# A helical minibinder against HypA

Let us begin with a tryptophan. It sat on a helix of our target, the hydrogenase maturation factor HypA from Lachnospiraceae, and presented a broad indole ring in a site that mixed greasy side chains with charged ones. Facing it was a minibinder of 88 residues. Every structure and outcome here came from a computational model, so real binding may differ.

The target sequence: MHELGIVFHIAKKVESIAVENHVSHVAKVVLEIGEVSTVVPSYLEDCWKWKCTKSGILKDCALEIEMIPAVTFCEDCEKTYGTVEHGKTCPYCGSEHTYLVQGNEHTIKEIVVYEEDRDDNVDEKAENHALEEIEHEDNGAMPIAEETSKKAESFEE

The starting binder: QEEEEEEERLLEEDLEMMFYFIEKKGDEAIKDGEVEKLRKMAKEAVKKYEKEYEKRKEEGEEDEDLEIYLEIAEELLEDLEELYKKAQ

The predicted pose of the binder on its target:
């Protein structure tokens, strides 16, 4: 449920972005996963690999997970502290009037693609070789694999 | 109301169990007939999620989580059908 649902949501979004940009293969996805999101990274990777066997766009797509540290705010002393070491109890004043300010995310940081897939657009040279290289304003950067993309675009499209 | 929420939670746990079974136990499961049980469970999950998804769609409430769970159940069923064929 948790990891499997996350993977399917992520895959659906990545596939949609790939289709919109006429990309037939995604090389890598980078996720930001919160330290206390209850996501087990190794299980998420297993789910991702399984989902990738079901998707031509995501076939052999690598997954990179970047953990986001969990930070808690204490309402009584107005300081922040690391959630994992101290939990709900503020290490400065002992208060339990605290809440998490980050560390529960599962966000796409980056989608890396190859530009070799524009065979159907038969311009003589790779006219759109830098197309979609620009950083996406999504929840993370969306760089295209520049070296591979530029080779493919300069040779074909 | 509480019974419906508990049934939905149990159904989601079944999907996780099916995935774990496929990914971690795969070929060993063929040996003890567990594939047939899980295949039946996956078919029931698809039926239930499909019914609930269509009901909410008719009410104008597209539920992305239900759509995702339906897709998960369908893809798990596909793999379980392949394992079932291997067991024949």
């Amino acid at each position: 449920m948790h990891e499997l649902g996350i993977v399917f949501h992520i895959a659906k979004k990545v596939e949609s972005i790939a289709v919109e940009n006429h990309v037939s293969h995604v090389a890598k996805v980078v996720l930001e996963i919160g330290e206390v999101s209850t996501v087990v990274p190794s299980y998420l990777e297993d789910c991702w690999k399984w989902k990738c066997t079901k998707s031509g766009i995501l076939k052999d797509c690598a997954l990179e997970i970047e953990m986001i540290p969990a930070v808690t705010f204490c309402e009584d002393c107005e300081k922040t502290y690391g959630t994992v070491e101290h939990g709900k109890t503020c290490p400065y004043c002992g208060s339990e009037h605290t809440y998490l300010v980050q560390g529960n995310e599962h966000t796409i940081k980056e989608i890396v693609v190859y530009e070799e897939d524009r065979d159907d657009n038969v311009d003589e040279k790779a006219e759109n070789h830098a197309l979609e290289e620009i950083e996406h304003e999504d929840n993370g950067a969306m760089p295209i694999a520049e070296e591979t993309s530029k080779k493919a675009e300069s040779f074909e499209e | 109301q509480e019974e419906e929420e508990e049934e939905e939670r149990l159904l989601e746990e079944d999907l996780e169990m099916m995935f774990y079974f496929i990914e971690k136990k795969g070929d060993e499961a063929i040996k003890d007939g567990e594939v047939e049980k899980l295949r039946k469970m996956a078919k029931e999950a698809v039926k239930k999620y499909e019914k609930e998804y269509e009901k909410r769609k008719e009410e104008g409430e597209e539920d992305e989580d239900l759509e995702i769970y339906l897709e998960i159940a369908e893809e798990l069923l596909e793999d379980l059908e392949e394992l079932y064929k291997k067991a024949q």

The tryptophan was the target's Trp50. Its helical surroundings included the hydrophobic Leu4, Phe8 and Tyr43, the acidic Asp46, and lysines 12, 51 and 54, while Met1 and His2 lay in a loop. The binder met this surface with helices 1 and 4. Each variant was built on the best design so far, which I will call the baseline, and compared with it.

## Glu16→His

We start in binder helix 1, where Glu16→His left predicted binding essentially unchanged. The glutamate had made a hydrogen bond to the backbone of the target's Met1. Histidine gave that up, rested against Met1 and Tyr43, and hydrogen-bonded to Tyr43 instead. One polar contact seems to have been traded for another of similar worth, and the starting design remained the baseline.

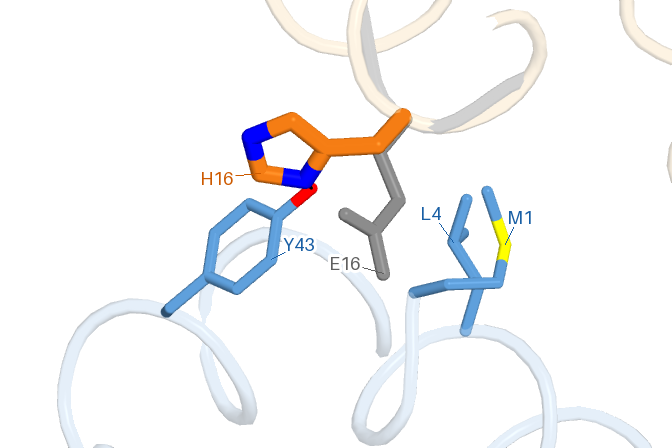
Glu16→His near target Met1, Leu4 and Tyr43, with the old binder laid onto the new pose, the old side chain gray, the new one orange and target residues blue. Throughout, dashed lines are the polar contacts of just the one model drawn; the text follows the consensus of the predictions, so the two can differ.

## Glu71→Phe

Over on helix 4, the Glu71→Phe variant was predicted to bind worse. Glutamate had lain against the target's Phe8 while forming a salt bridge with Lys12. Phenylalanine kept the Phe8 contact but had no charge to offer the lysine, and the binder's Glu75 also lost its bridge to target Lys51. The ring apparently added too little to make up for these losses, and it was dropped.

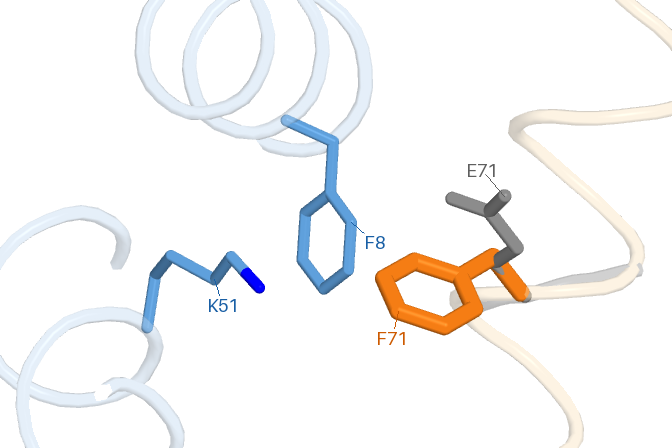
Glu71→Phe with target Phe8 and Lys51, the old binder overlaid on the new pose.

## Glu16→Asp

Back in helix 1, Glu16→Asp was predicted to bind better. Aspartate carries the same charge as glutamate on a side chain one carbon shorter. It preserved the hydrogen bond to the backbone of target Met1, nestled against that residue and added a hydrogen bond to Tyr43. Glutamate and histidine had each bonded to only one of these partners, so satisfying both may explain the gain. This variant became the baseline.

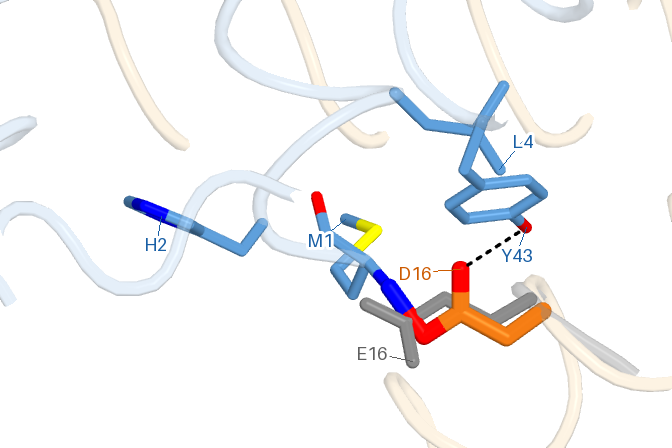
Glu16→Asp among target Met1, His2, Leu4 and Tyr43, with the old binder superimposed on the new pose.

## Glu64→Lys

Reversing a charge on helix 4 with Glu64→Lys made little difference to predicted binding. In the baseline, the glutamate only grazed the target's His9, and the lysine found no lasting partner. There was probably little to lose at this edge of the interface. The baseline stayed as it was.

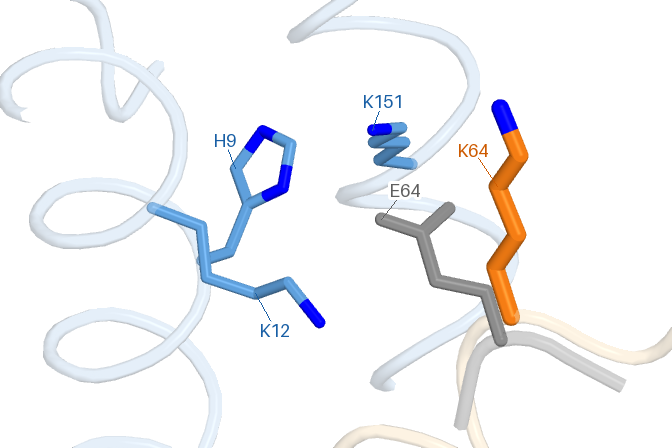
Glu64→Lys, shown with target His9, Lys12 and Lys151.

## Glu64→Leu/Glu78→Gln

With Glu64→Leu/Glu78→Gln, both on helix 4, the binder was expected to bind about as well as before. Leucine lost the faint contact with target His9, and neutral glutamine lost the salt bridge that Glu78 had made with target Lys54. Neither settled against anything else. An exposed salt bridge competes with water and is often worth little, which may have been the case here. Neither substitution was kept.

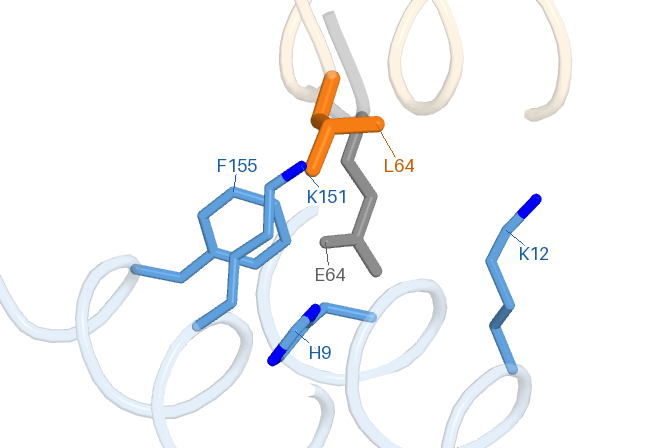
Glu64→Leu, shown with target His9, Lys12, Lys151 and Phe155.

## Glu23→Trp/Glu75→Tyr

Glu23→Trp/Glu75→Tyr put an aromatic ring on each interface helix, and predicted binding improved. On helix 1, Glu23 had lacked any consistent target contact in the baseline. Tryptophan spread across the target's Asp46, Lys49 and Trp50 and hydrogen-bonded to Asp46, a natural role for an indole with its flat face and NH donor.

On helix 4, Tyr75 covered target Phe8, Trp50 and Lys54, as glutamate had, but gave up the salt bridge to Lys51. The binder's Glu71 switched from Lys12 to Lys51, filling that vacancy. Enclosing Trp50 more fully is a plausible reason for the gain, although we cannot divide the credit between the substitutions. Both entered the baseline.

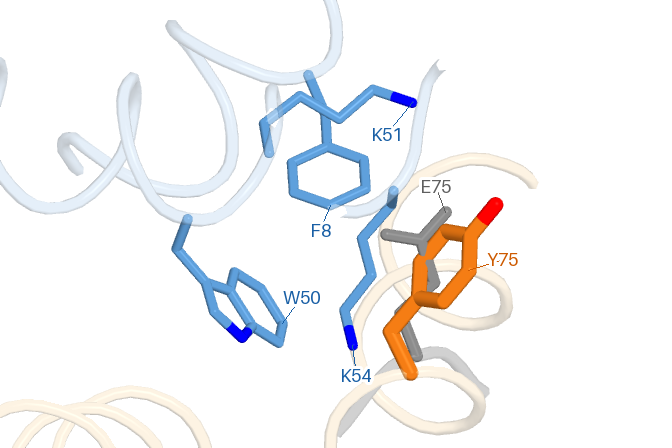
Glu75→Tyr beside target Phe8, Trp50, Lys51 and Lys54.

## Glu71→Ile/Leu76→Val

The helix 4 pair Glu71→Ile/Leu76→Val was predicted to bind neither better nor worse. Isoleucine stayed against target Phe8 without the salt bridge to Lys51, and the smaller valine still reached Trp50. The binder's Tyr69 also gained a contact with target Gly5.

Recall that phenylalanine at 71 had been unfavorable. Charge there was evidently not indispensable, and side-chain shape or the altered neighbors may account for the difference. The baseline kept Glu71 and Leu76.

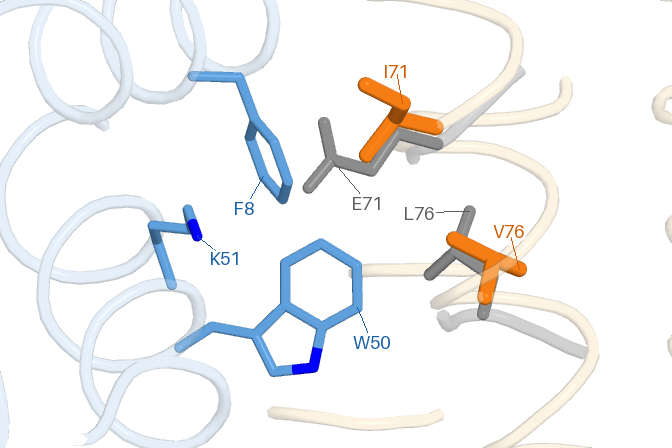
Glu71→Ile/Leu76→Val facing target Phe8, Trp50 and Lys51.

## Ile72→Arg

Ile72→Arg, in the middle of helix 4's binding face, was predicted to bind far worse. Isoleucine had fitted against the target's Leu4 and Phe8. Arginine touched both and reached Gly5 as well, but it brought a charge into a hydrophobic patch with no acidic partner, which was probably costly. The binder's Asp16 also lost its hydrogen bond to Tyr43, and Glu71 its bridge to Lys51. Touching more of the target did not mean fitting it, and Ile72 stayed.

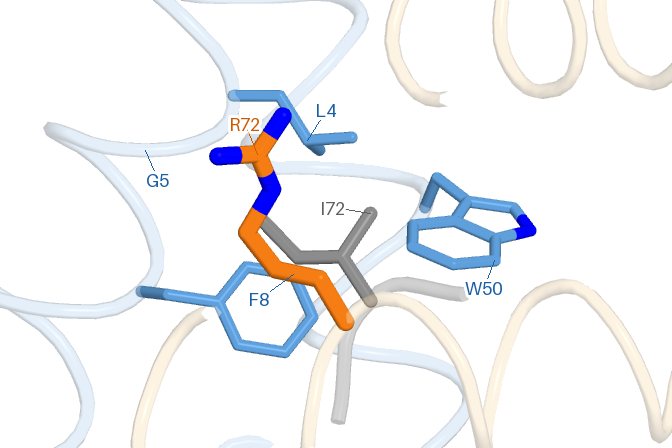
Ile72→Arg among target Leu4, Gly5, Phe8 and Trp50.

## Glu67→Asp

Predicted binding held level with Glu67→Asp on helix 4. Both acids formed a salt bridge with the target's Lys12, whose flexible side chain could presumably accommodate either length. The same shortening that helped at position 16 found no new partner here, and it was not adopted.

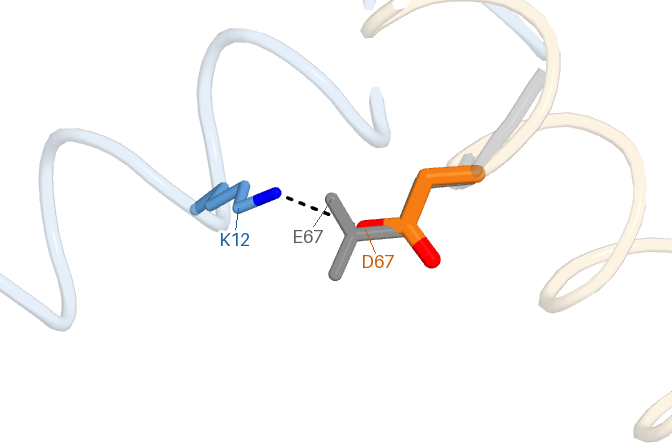
Glu67→Asp next to target Lys12.

## Glu12→Arg/Phe19→Ile

Changing helix 1 with Glu12→Arg/Phe19→Ile gave a variant predicted to bind much worse. The binder's Glu12 had no persistent contact in the baseline, and arginine merely brushed target His2. Phe19, by contrast, had spanned the target's Leu4, Tyr43, Asp46, Cys47 and Trp50, of which isoleucine retained only Leu4 and Trp50.

The neighbors changed too. Binder Asp16 let go of Tyr43, and Trp23 lost its hold on Asp46 while picking up Thr53. Removing the ring is the likelier cause, since a smaller, branched side chain could not fill the same space, but it was not tested alone. The pair was discarded.

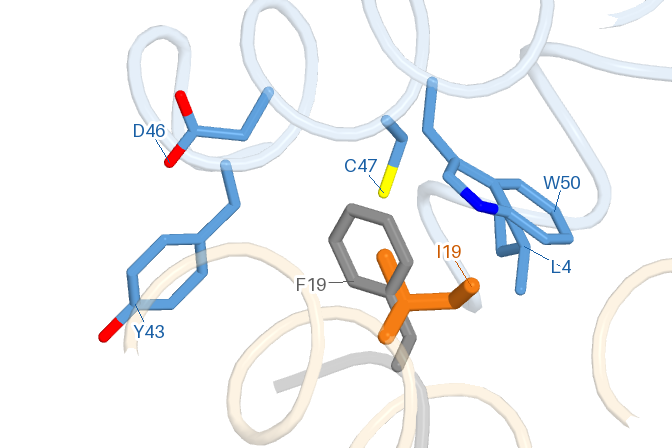
Phe19→Ile surrounded by target Leu4, Tyr43, Asp46, Cys47 and Trp50.

## Ile72→Val/Leu76→Asp

For Ile72→Val/Leu76→Asp, a turn apart on helix 4, the prediction was far worse binding. Ile72 had engaged target Leu4 and Phe8, and Leu76 had leaned on Trp50. The variant could not be placed reliably on the target, so I cannot describe its new contacts. Shrinking one hydrophobic residue while charging the other may have undermined the center of the interface. Neither was carried forward.

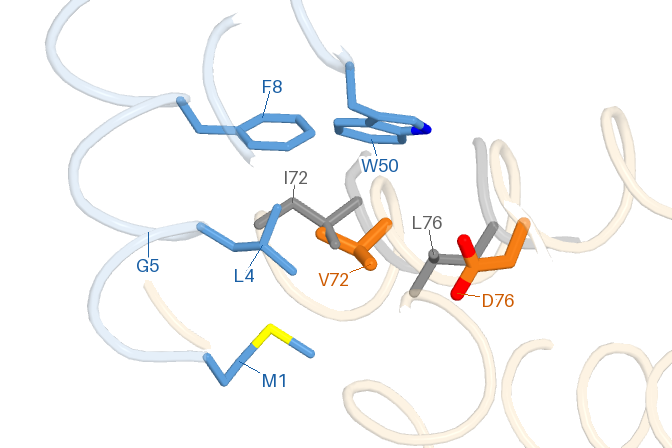
Ile72→Val/Leu76→Asp, shown with target Met1, Leu4, Gly5, Phe8 and Trp50.

## Tyr75→Leu/Leu76→Asp

The adjacent helix 4 substitutions Tyr75→Leu/Leu76→Asp were predicted to weaken binding greatly. Leucine at 75 maintained tyrosine's contacts with target Phe8, Trp50 and Lys54, but aspartate at 76 scarcely reached Trp50. Across on helix 1, the hydrogen bonds from Asp16 to Tyr43 and from Trp23 to Asp46 disappeared.

Both variants containing Asp76 fared badly, whereas valine had been tolerated. That suggests a need for a nonpolar side chain beside the indole, though aspartate was never tried by itself. The baseline stood.

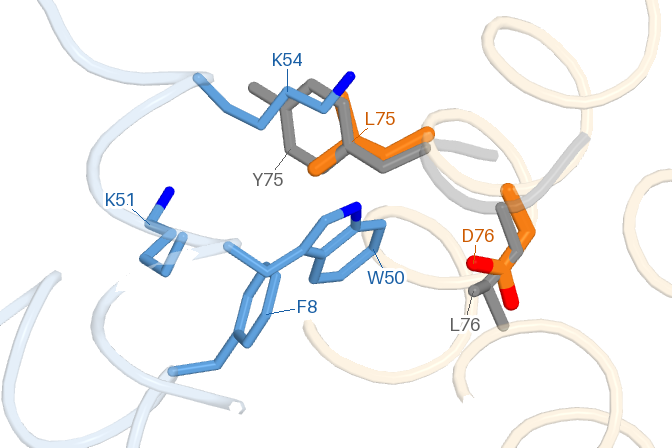
Tyr75→Leu/Leu76→Asp with target Phe8, Trp50, Lys51 and Lys54.

## Leu15→Asp/Leu76→Val

Leu15→Asp/Leu76→Val, on helices 1 and 4 respectively, was also expected to bind much worse. Leu15 had only skimmed target Leu4, and aspartate made similarly faint contact with Met1 and Leu4. Valine, like leucine, met Trp50. Yet the binder's Phe19 came away from Leu4 and Asp46, and Asp16 from Tyr43, while Ile22 gained a contact with Trp50.

Since Val76 had been tolerated in another pairing, suspicion falls on Asp15. A charge there may have disturbed the seating of helix 1, even though the position hardly touched the target. Both substitutions were set aside.

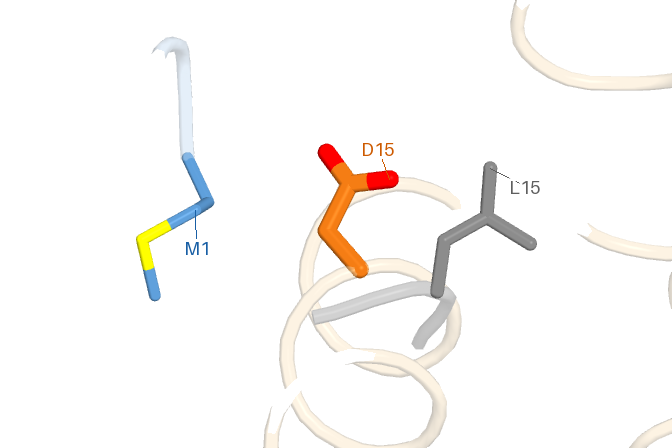
Leu15→Asp near target Met1.

## Tyr75→Arg

Tyr75→Arg on helix 4 brought no appreciable change in predicted binding. Arginine lay along target Phe8, Trp50 and Lys54 as tyrosine had, and added hydrogen bonds to Thr53 and the backbone of Trp50 and Lys51. The binder's Glu71 moved from Lys51 to Lys12, while Glu78 came against Lys54 and Glu82 formed a salt bridge with it.

However, arginine also placed its positive charge near that of Lys54, and repulsion may have offset the new bonds. Tyr75 was retained, although a ring did not appear essential there.

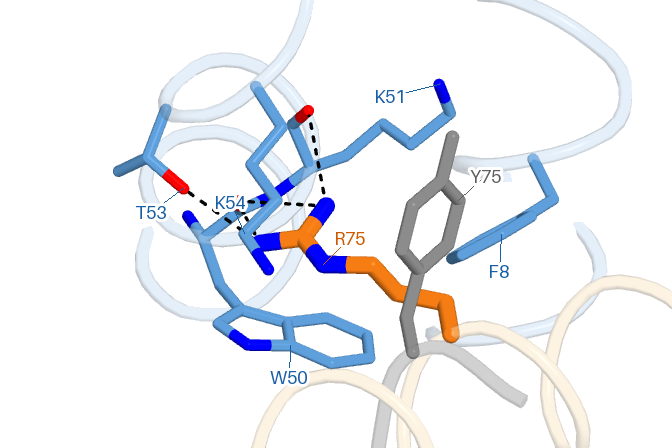
Tyr75→Arg among target Phe8, Trp50, Lys51, Thr53 and Lys54.

## Trp23→Tyr/Asp79→Trp

Predicted binding fell steeply with Trp23→Tyr/Asp79→Trp. On helix 1, tyrosine kept the contact and hydrogen bond with target Asp46 but no longer covered Lys49 or Trp50. On helix 4, the new tryptophan rested against Trp50, at the price of Asp79's hydrogen bond to that residue and its salt bridge with Lys54.

The binder also moved on the target, separating Asp16 from Tyr43 and Phe19 from Asp46. Either substitution could have been responsible, and neither was kept.

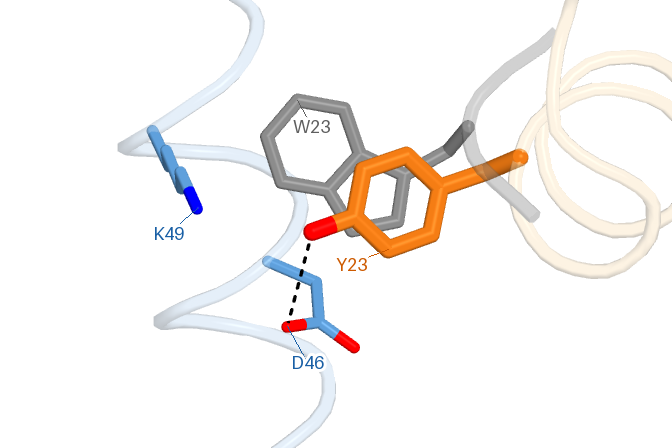
Trp23→Tyr with target Asp46 and Lys49, the old binder laid over the new pose.

## Glu16→Asp/Glu23→Trp/Glu75→Tyr

The best design overall carried Glu16→Asp/Glu23→Trp/Glu75→Tyr. It was predicted to bind far better than the starting binder, with a confidently modelled interface.

Its sequence: QEEEEEEERLLEEDLDMMFYFIWKKGDEAIKDGEVEKLRKMAKEAVKKYEKEYEKRKEEGEEDEDLEIYLEIAEYLLEDLEELYKKAQ

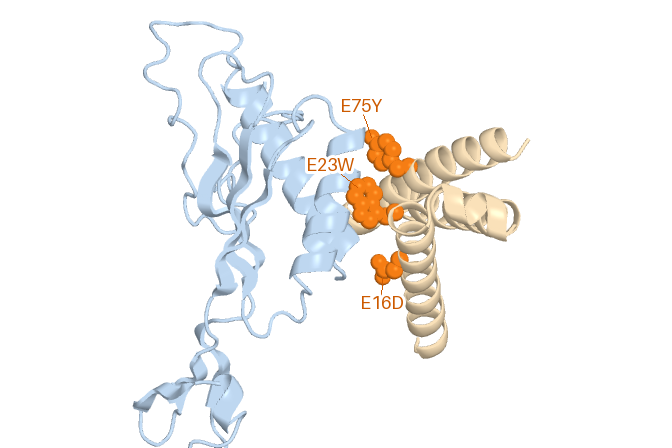
The whole final complex, with the target pale blue, the binder pale orange and the side chains that differ from the start as orange spheres.

So what did this target want from a binder? The predictions favored a hydrophobic center built around the target's Trp50, Leu4 and Phe8. On the binder, that meant a broad ring at Phe19, nonpolar side chains at Ile72 and Leu76, and Ile68 against Phe8 and His9. Trp23 and Tyr75 were favored as a pair, with the indole reaching both Asp46 and Trp50, while position 75 also accepted the long side chain of arginine.

Around that center, the predictions favored a short acid at binder position 16, bonded to target Tyr43. The best design also kept Asp79 paired with Trp50 and Lys54, and Lys24 with Asp46, though neither was tested alone. Positions 64, 67 and 78 were forgiving, and 71 tolerated isoleucine in a paired variant but not phenylalanine by itself.

The clearest thing to avoid was arginine at 72. With less certainty, because they came in pairs, the predictions also argued against aspartate at 15 or 76, a smaller side chain at 19, and trading Trp23 and Asp79 for tyrosine and tryptophan.